Researcher: What surface does the binder cover on our target, a fungal phosphoglycerate mutase family protein?

Target sequence: MGWFDDSSDQAQAYEEVTQRPHEAKWSHELIGGAAAYEAAKAYEDHVAQNGHPDEHAQAKEILAGAIGFFVDREVETKGLDFIDREKAKRHAQQQAEEQLNNQYGDRW

Starting binder: DNYNFDGMTFDEALEIMTDEVSILKAEAKDPDLTSEEIRSIISEAKSLYMGIVRYYKRHYRELTEDQVDSLKSSLRSLNSIMIYLILRLARLNA

Structure prediction before any mutation:
Amino acid sequence: MGWFDDSSDQAQAYEEVTQRPHEAKWSHELIGGAAAYEAAKAYEDHVAQNGHPDEHAQAKEILAGAIGFFVDREVETKGLDFIDREKAKRHAQQQAEEQLNNQYGDRW
Amino acid sequence: DNYNFDGMTFDEALEIMTDEVSILKAEAKDPDLTSEEIRSIISEAKSLYMGIVRYYKRHYRELTEDQVDSLKSSLRSLNSIMIYLILRLARLNA
């Protein structure tokens, strides 16, 4: 049993907000935040299976891959073409990397 | 924990949201947290996050742009707390 429940709760939350066009202006922040959260979970799973990455760049690549996958999947499956997916990805990456640095900044 | 802001004015709800975010942030910075305590803080932060989203969904017609920005700030802070703690769990379990 995962200690994080179904990640769809946060995805569902941003989906409910972004399905109303009058609120589209902050939708990249919500989907970006959800993507950063999911990327952190994917990073934790990676570390549990493979140990801590040897290089900071590898950690960033793991986060970027998970972010890209999440954002692209959500935009494509949920019909969110109005979202600037590249802006959402950059926002997610920035947020995840800030916390990566806060947690691991002195470890590489 | 299930955060319910039903029946509250925006000012009442925002005060609680802001206070709870501050508490969670302070708890998240404790260097001596166990994995179980970290998971508990993440769970509470997620509950607050969803409570804020439900409040927005219910009240968006009445909220000003500034009020929406205040909710958005709380959501951003909660995401940062949760991401920080997830990455801390990865470090503890490495």

Modeller: A largely helical face. The binder's third helix runs from target W26 past Y37 and A40 to Q99 and Q103, while its second lies along the target's early residues. All structures and outcomes here are computed, not measured.

Researcher: Briefly, what does Y84N+I86H do to predicted binding?

Modeller: It improves it. In the third helix, N84 hydrogen-bonds to target Q99, N102 and Q103, where tyrosine mostly packed. H86 keeps isoleucine's packing on target Y37, A40 and K41 and adds hydrogen bonds to Y37 and E44. Both plausibly suit these polar neighbours, though their effects are inseparable. This becomes the parent sequence, the best so far.

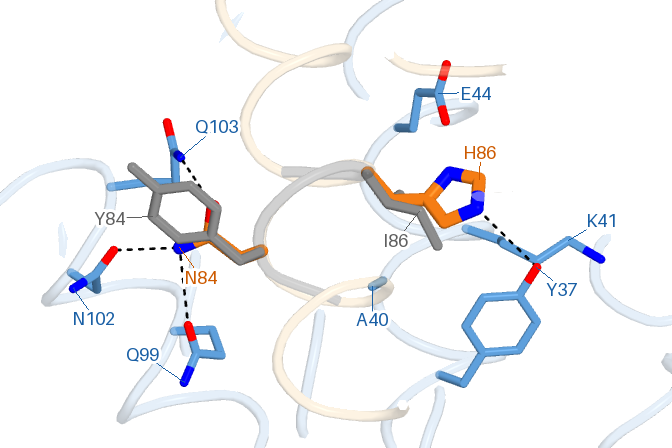
Y84N+I86H near target Y37, E44 and Q103, with old side chains gray, new ones orange and target residues blue. The close-ups each come from a single predicted structure, whose polar contacts are dashed; some don't hold up in repeat predictions, and the text doesn't count them.

Researcher: Categorise the predicted effect of Y60F+L87P+R88L on affinity.

Modeller: Strongly reducing, with no reliable pose. Y60 hydrogen-bonded to target R20, L87 sat against Y43 and L100, and R88 against Q103. Proline may disrupt the third helix, but no swap is isolated.

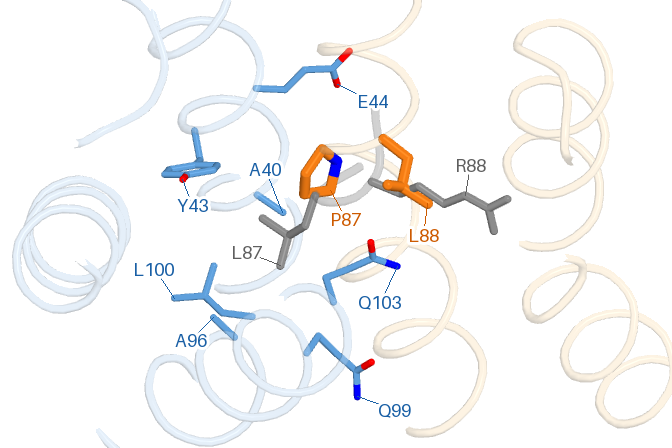
L87P and R88L overlaid on the parent's pose, near target Y43, L100 and Q103.

Researcher: Does K57D+R76D+R88L gain or lose affinity?

Modeller: It gains predicted affinity, and all three carry forward. In the second helix, position 57 trades a salt bridge with target E16 for one with R20. Position 76 loses its bridge to target E29, and L88 touches Q103 as arginine did. Binder contacts with target D9 and Q10 also disappear, so the gain has no clear single source.

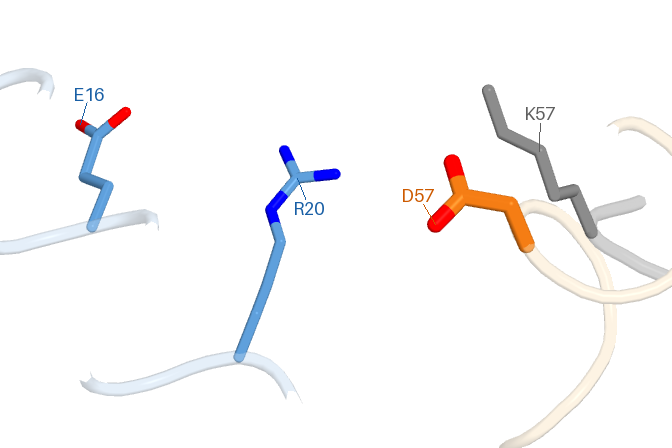
K57D beside target E16 and R20.

Researcher: Does the Y56K mutant lose affinity?

Modeller: Yes, the predicted loss is large, with no dependable pose. Y56 rested against target W26, and a flexible, charged lysine probably replaces that ring poorly.

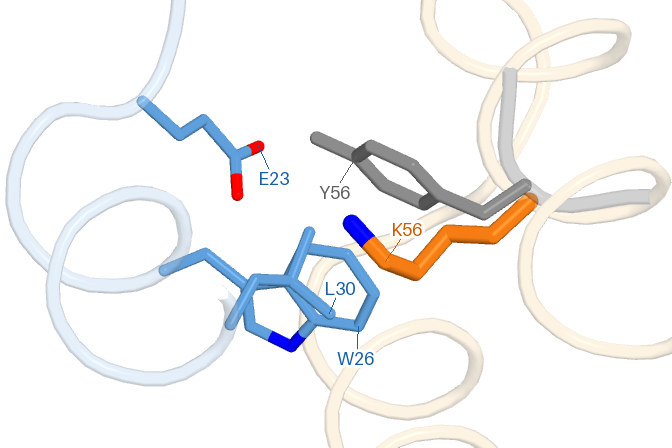
Y56K overlaid on the parent's pose, near target E23, W26 and L30.

Researcher: How does L71V+N93Q compare with the parent sequence?

Modeller: It is predicted to bind comparably, so the parent stays. Neither residue at 71 holds steady contact here. N93 grazed target E44, and the longer Q93 reaches V47 and A48 without evident benefit.

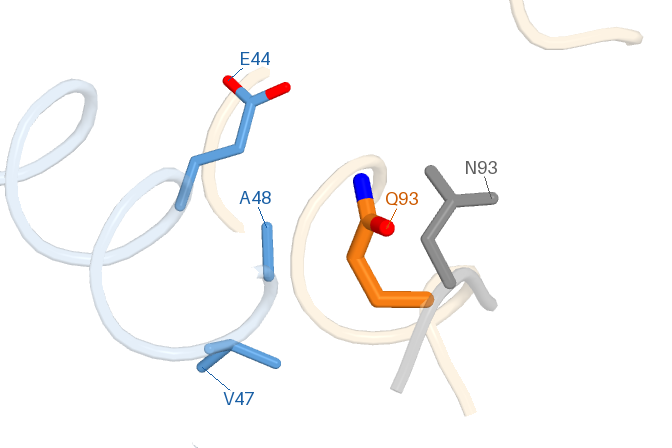
N93Q near target E44, V47 and A48.

Researcher: Would one anticipate weaker binding from H86N?

Modeller: Yes, far weaker binding is anticipated, and the pose becomes uncertain. Histidine lay against target Y37, A40 and K41 while hydrogen-bonding to E44. Asparagine is polar too, but probably too small to do both jobs.

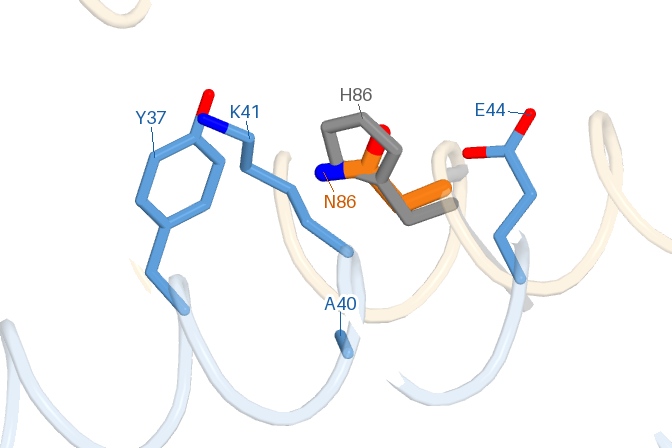
H86N overlaid on the parent's pose, near target Y37, A40, K41 and E44.

Researcher: Briefly, Y49M and binding?

Modeller: Essentially no predicted effect. This second-helix tyrosine only brushed target L30, and methionine meets W3 instead. Neither contact seems decisive.

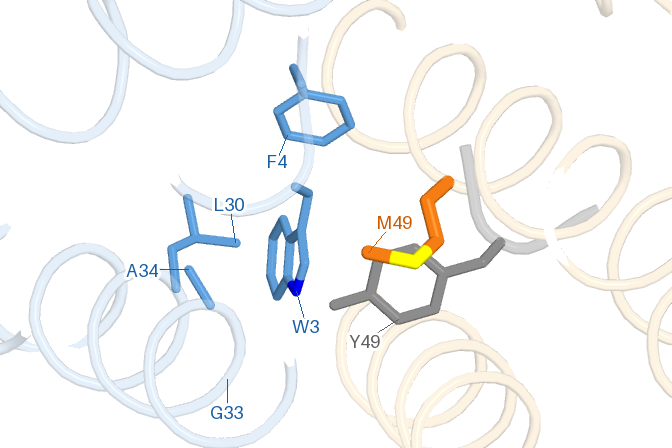
Y49M near target W3 and L30.

Researcher: How would you categorise K72I?

Modeller: Affinity-enhancing in the prediction, so it joins the parent sequence. Lysine formed a salt bridge with target E29 but sat near the positive K25. Isoleucine packs against K25, W26 and E29, and binder E65 now pairs with K25. Removing repulsion and adding nonpolar contact may outweigh the lost bridge.

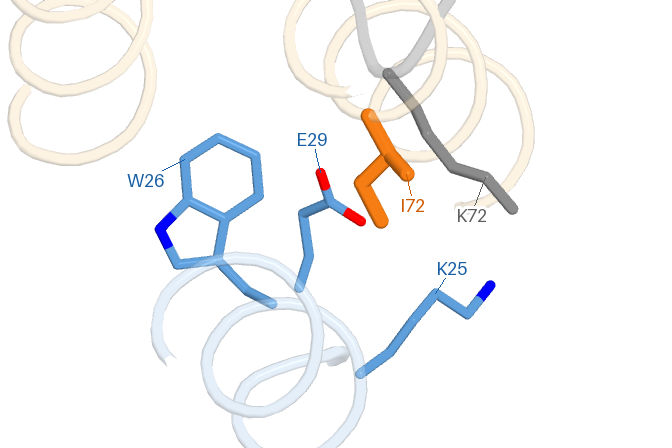
K72I beside target K25, W26 and E29.

Researcher: Tell me whether D76T gains or loses affinity.

Modeller: Neither; predicted affinity is about unchanged. Threonine replaces aspartate's repulsion from target E29 with a hydrogen bond and keeps the backbone bond to Q95. Some packing elsewhere is lost, perhaps cancelling the benefit.

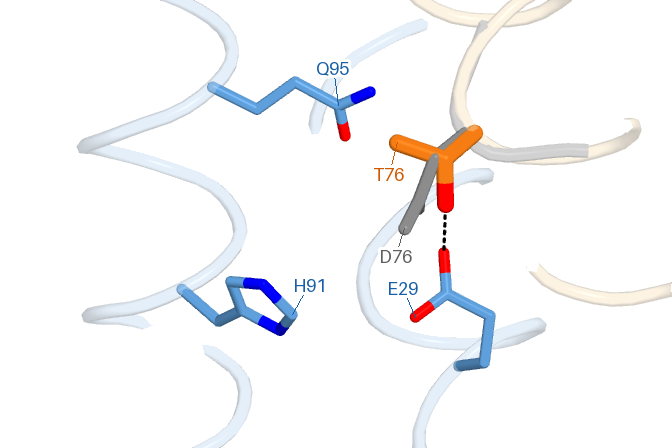
D76T near target E29, H91 and Q95.

Researcher: Does V68M lose affinity?

Modeller: Yes, predicted affinity falls. Valine, early in the third helix, touched target H22. Methionine goes to W26 instead, and binder L71 loses its contact there, suggesting the longer chain displaces useful packing.

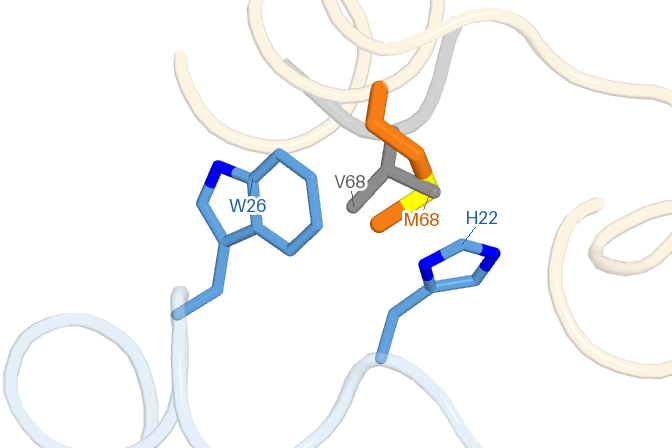
V68M near target H22 and W26.

Researcher: Following L63A+A94S, how does the binder compare?

Modeller: It is predicted to bind worse than the parent sequence. Binder L63, in a loop, skimmed target H22, and alanine makes no lasting contact. Terminal S94 touches target H52 as alanine did. These small changes don't explain the drop.

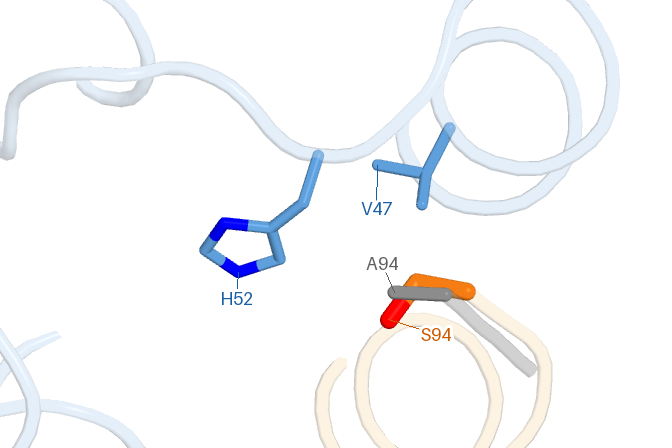
A94S near target V47 and H52.

Researcher: Would one expect L87F to bind less well?

Modeller: No, better binding is expected, and it carries forward. Leucine contacted target Y43, Q99, L100 and Q103. Phenylalanine keeps those and also reaches target A40 and L63, so its larger ring probably fills this mostly hydrophobic pocket more completely.

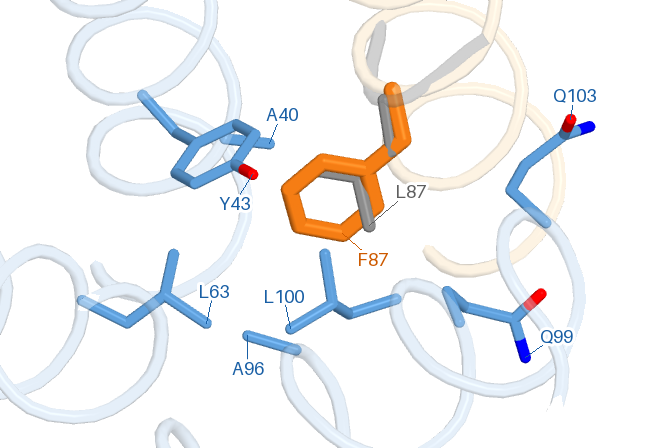
L87F among target A40, Y43, L63 and L100.

Researcher: Briefly, A94F and binding?

Modeller: No real predicted change. Alanine hardly met target V47, while phenylalanine covers V47, G51 and H52. Extra contact at a chain end may be too mobile to help.

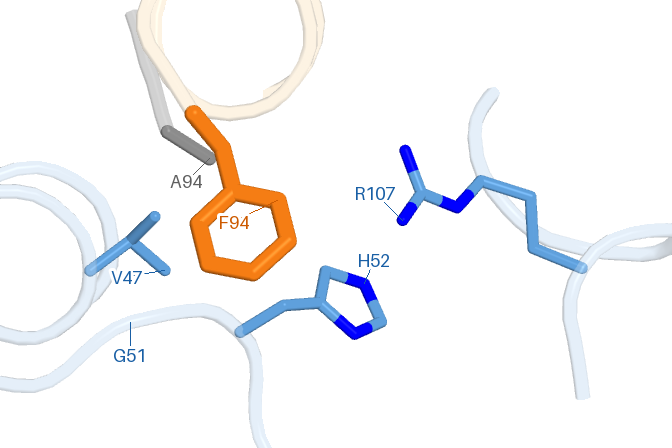
A94F near target V47, G51 and H52.

Researcher: Which category fits Y60P?

Modeller: Affinity-neutral, as modelled. Tyrosine lay against target R20 and P21, and proline keeps only R20. Coming late in the second helix may make it tolerable.

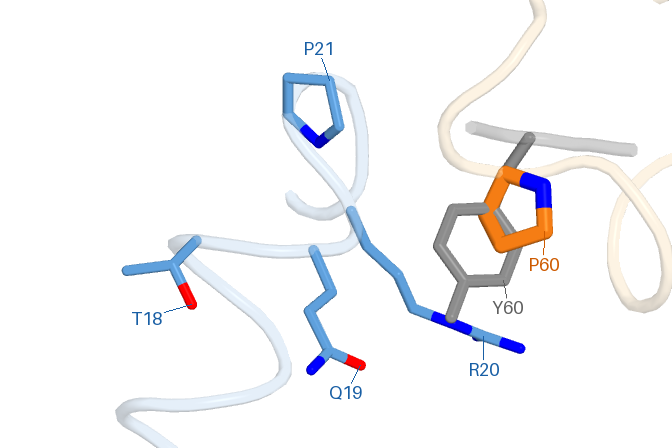
Y60P near target R20 and P21.

Researcher: Does Y60N gain or lose affinity?

Modeller: Neither, by prediction. Tyrosine's packing gives way to a backbone hydrogen bond with target H22. As with proline, the ring appears dispensable.

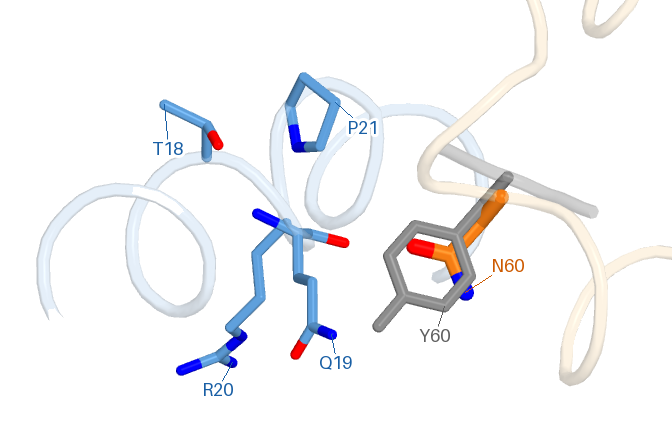
Y60N near target R20 and P21.

Researcher: Is affinity lost with D76Y?

Modeller: No, predicted affinity is preserved. Tyrosine removes the repulsion from target E29, lies against E29, H91 and Q95, and hydrogen-bonds to E98. Those additions bring no clear gain. The backbone bond to Q95 persists with every residue tried.

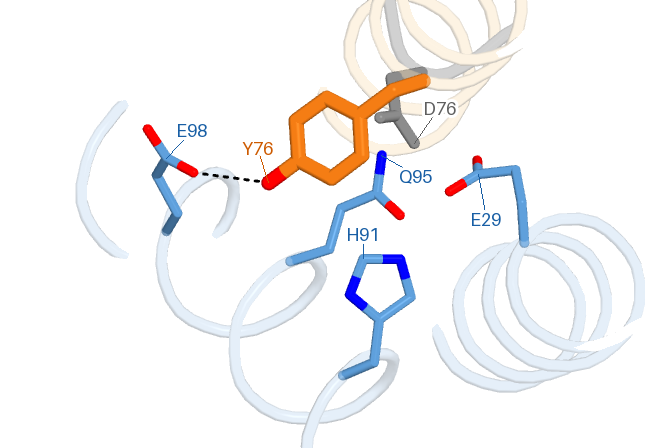
D76Y near target E29, H91, Q95 and E98.

Researcher: How does R61H compare with the parent sequence?

Modeller: Its predicted binding is comparable. Neither side chain at this second-helix position touches the target consistently, which probably explains the indifference.

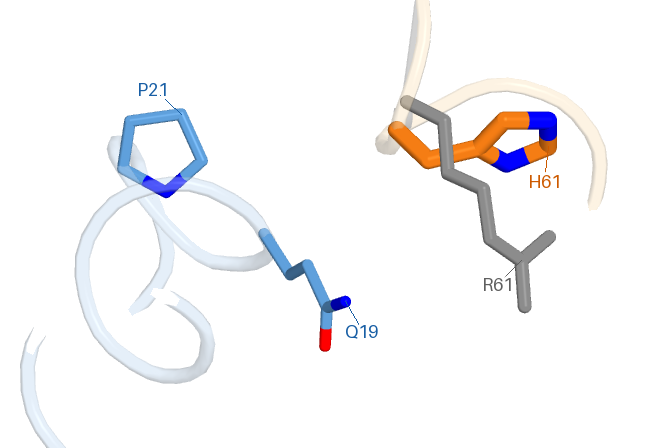
R61H near target Q19 and P21.

Researcher: Which design is best overall?

Modeller: The one carrying K57D+K72I+R76D+Y84N+I86H+L87F+R88L. It is predicted to bind far better than the starting binder, with a confidently modelled interface.

Final binder: DNYNFDGMTFDEALEIMTDEVSILKAEAKDPDLTSEEIRSIISEAKSLYMGIVRYYDRHYRELTEDQVDSLISSLDSLNSIMINLHFLLARLNA

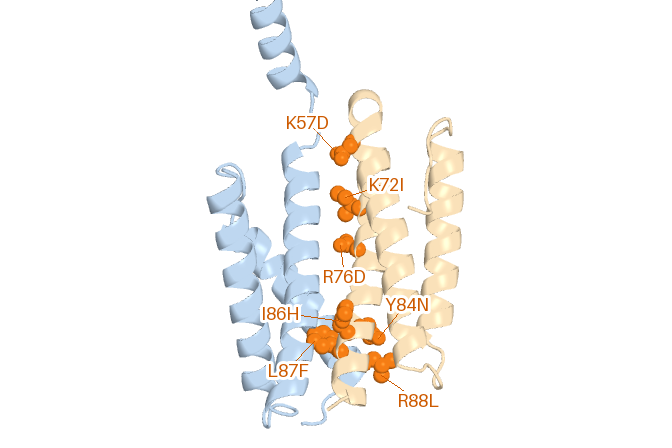
The final complex, with the target pale blue, the binder pale orange and changed side chains as orange spheres.

Researcher: What does this target want from a binder?

Modeller: The predictions favor a third helix mixing nonpolar packing with well-placed hydrogen bonds. That means a large aromatic at 87 for the pocket by target Y43 and L100, histidine at 86 between target Y37 and E44, and isoleucine at 72 beside target K25 and W26. Binder I83 also packs centrally, though it is never varied. In the second helix, they favor keeping Y56 against target W26. Binder N84, bonding to the target's amides, and D57, pairing with target R20, fit well but have support only in combination.

They disfavor lysine at 56, asparagine at 86, methionine at 68, the L63A+A94S pair and probably proline at 87. Positions 49, 60, 61 and 76 tolerate the single swaps tried, and extra contacts around the binder's C-terminus bring no predicted gain.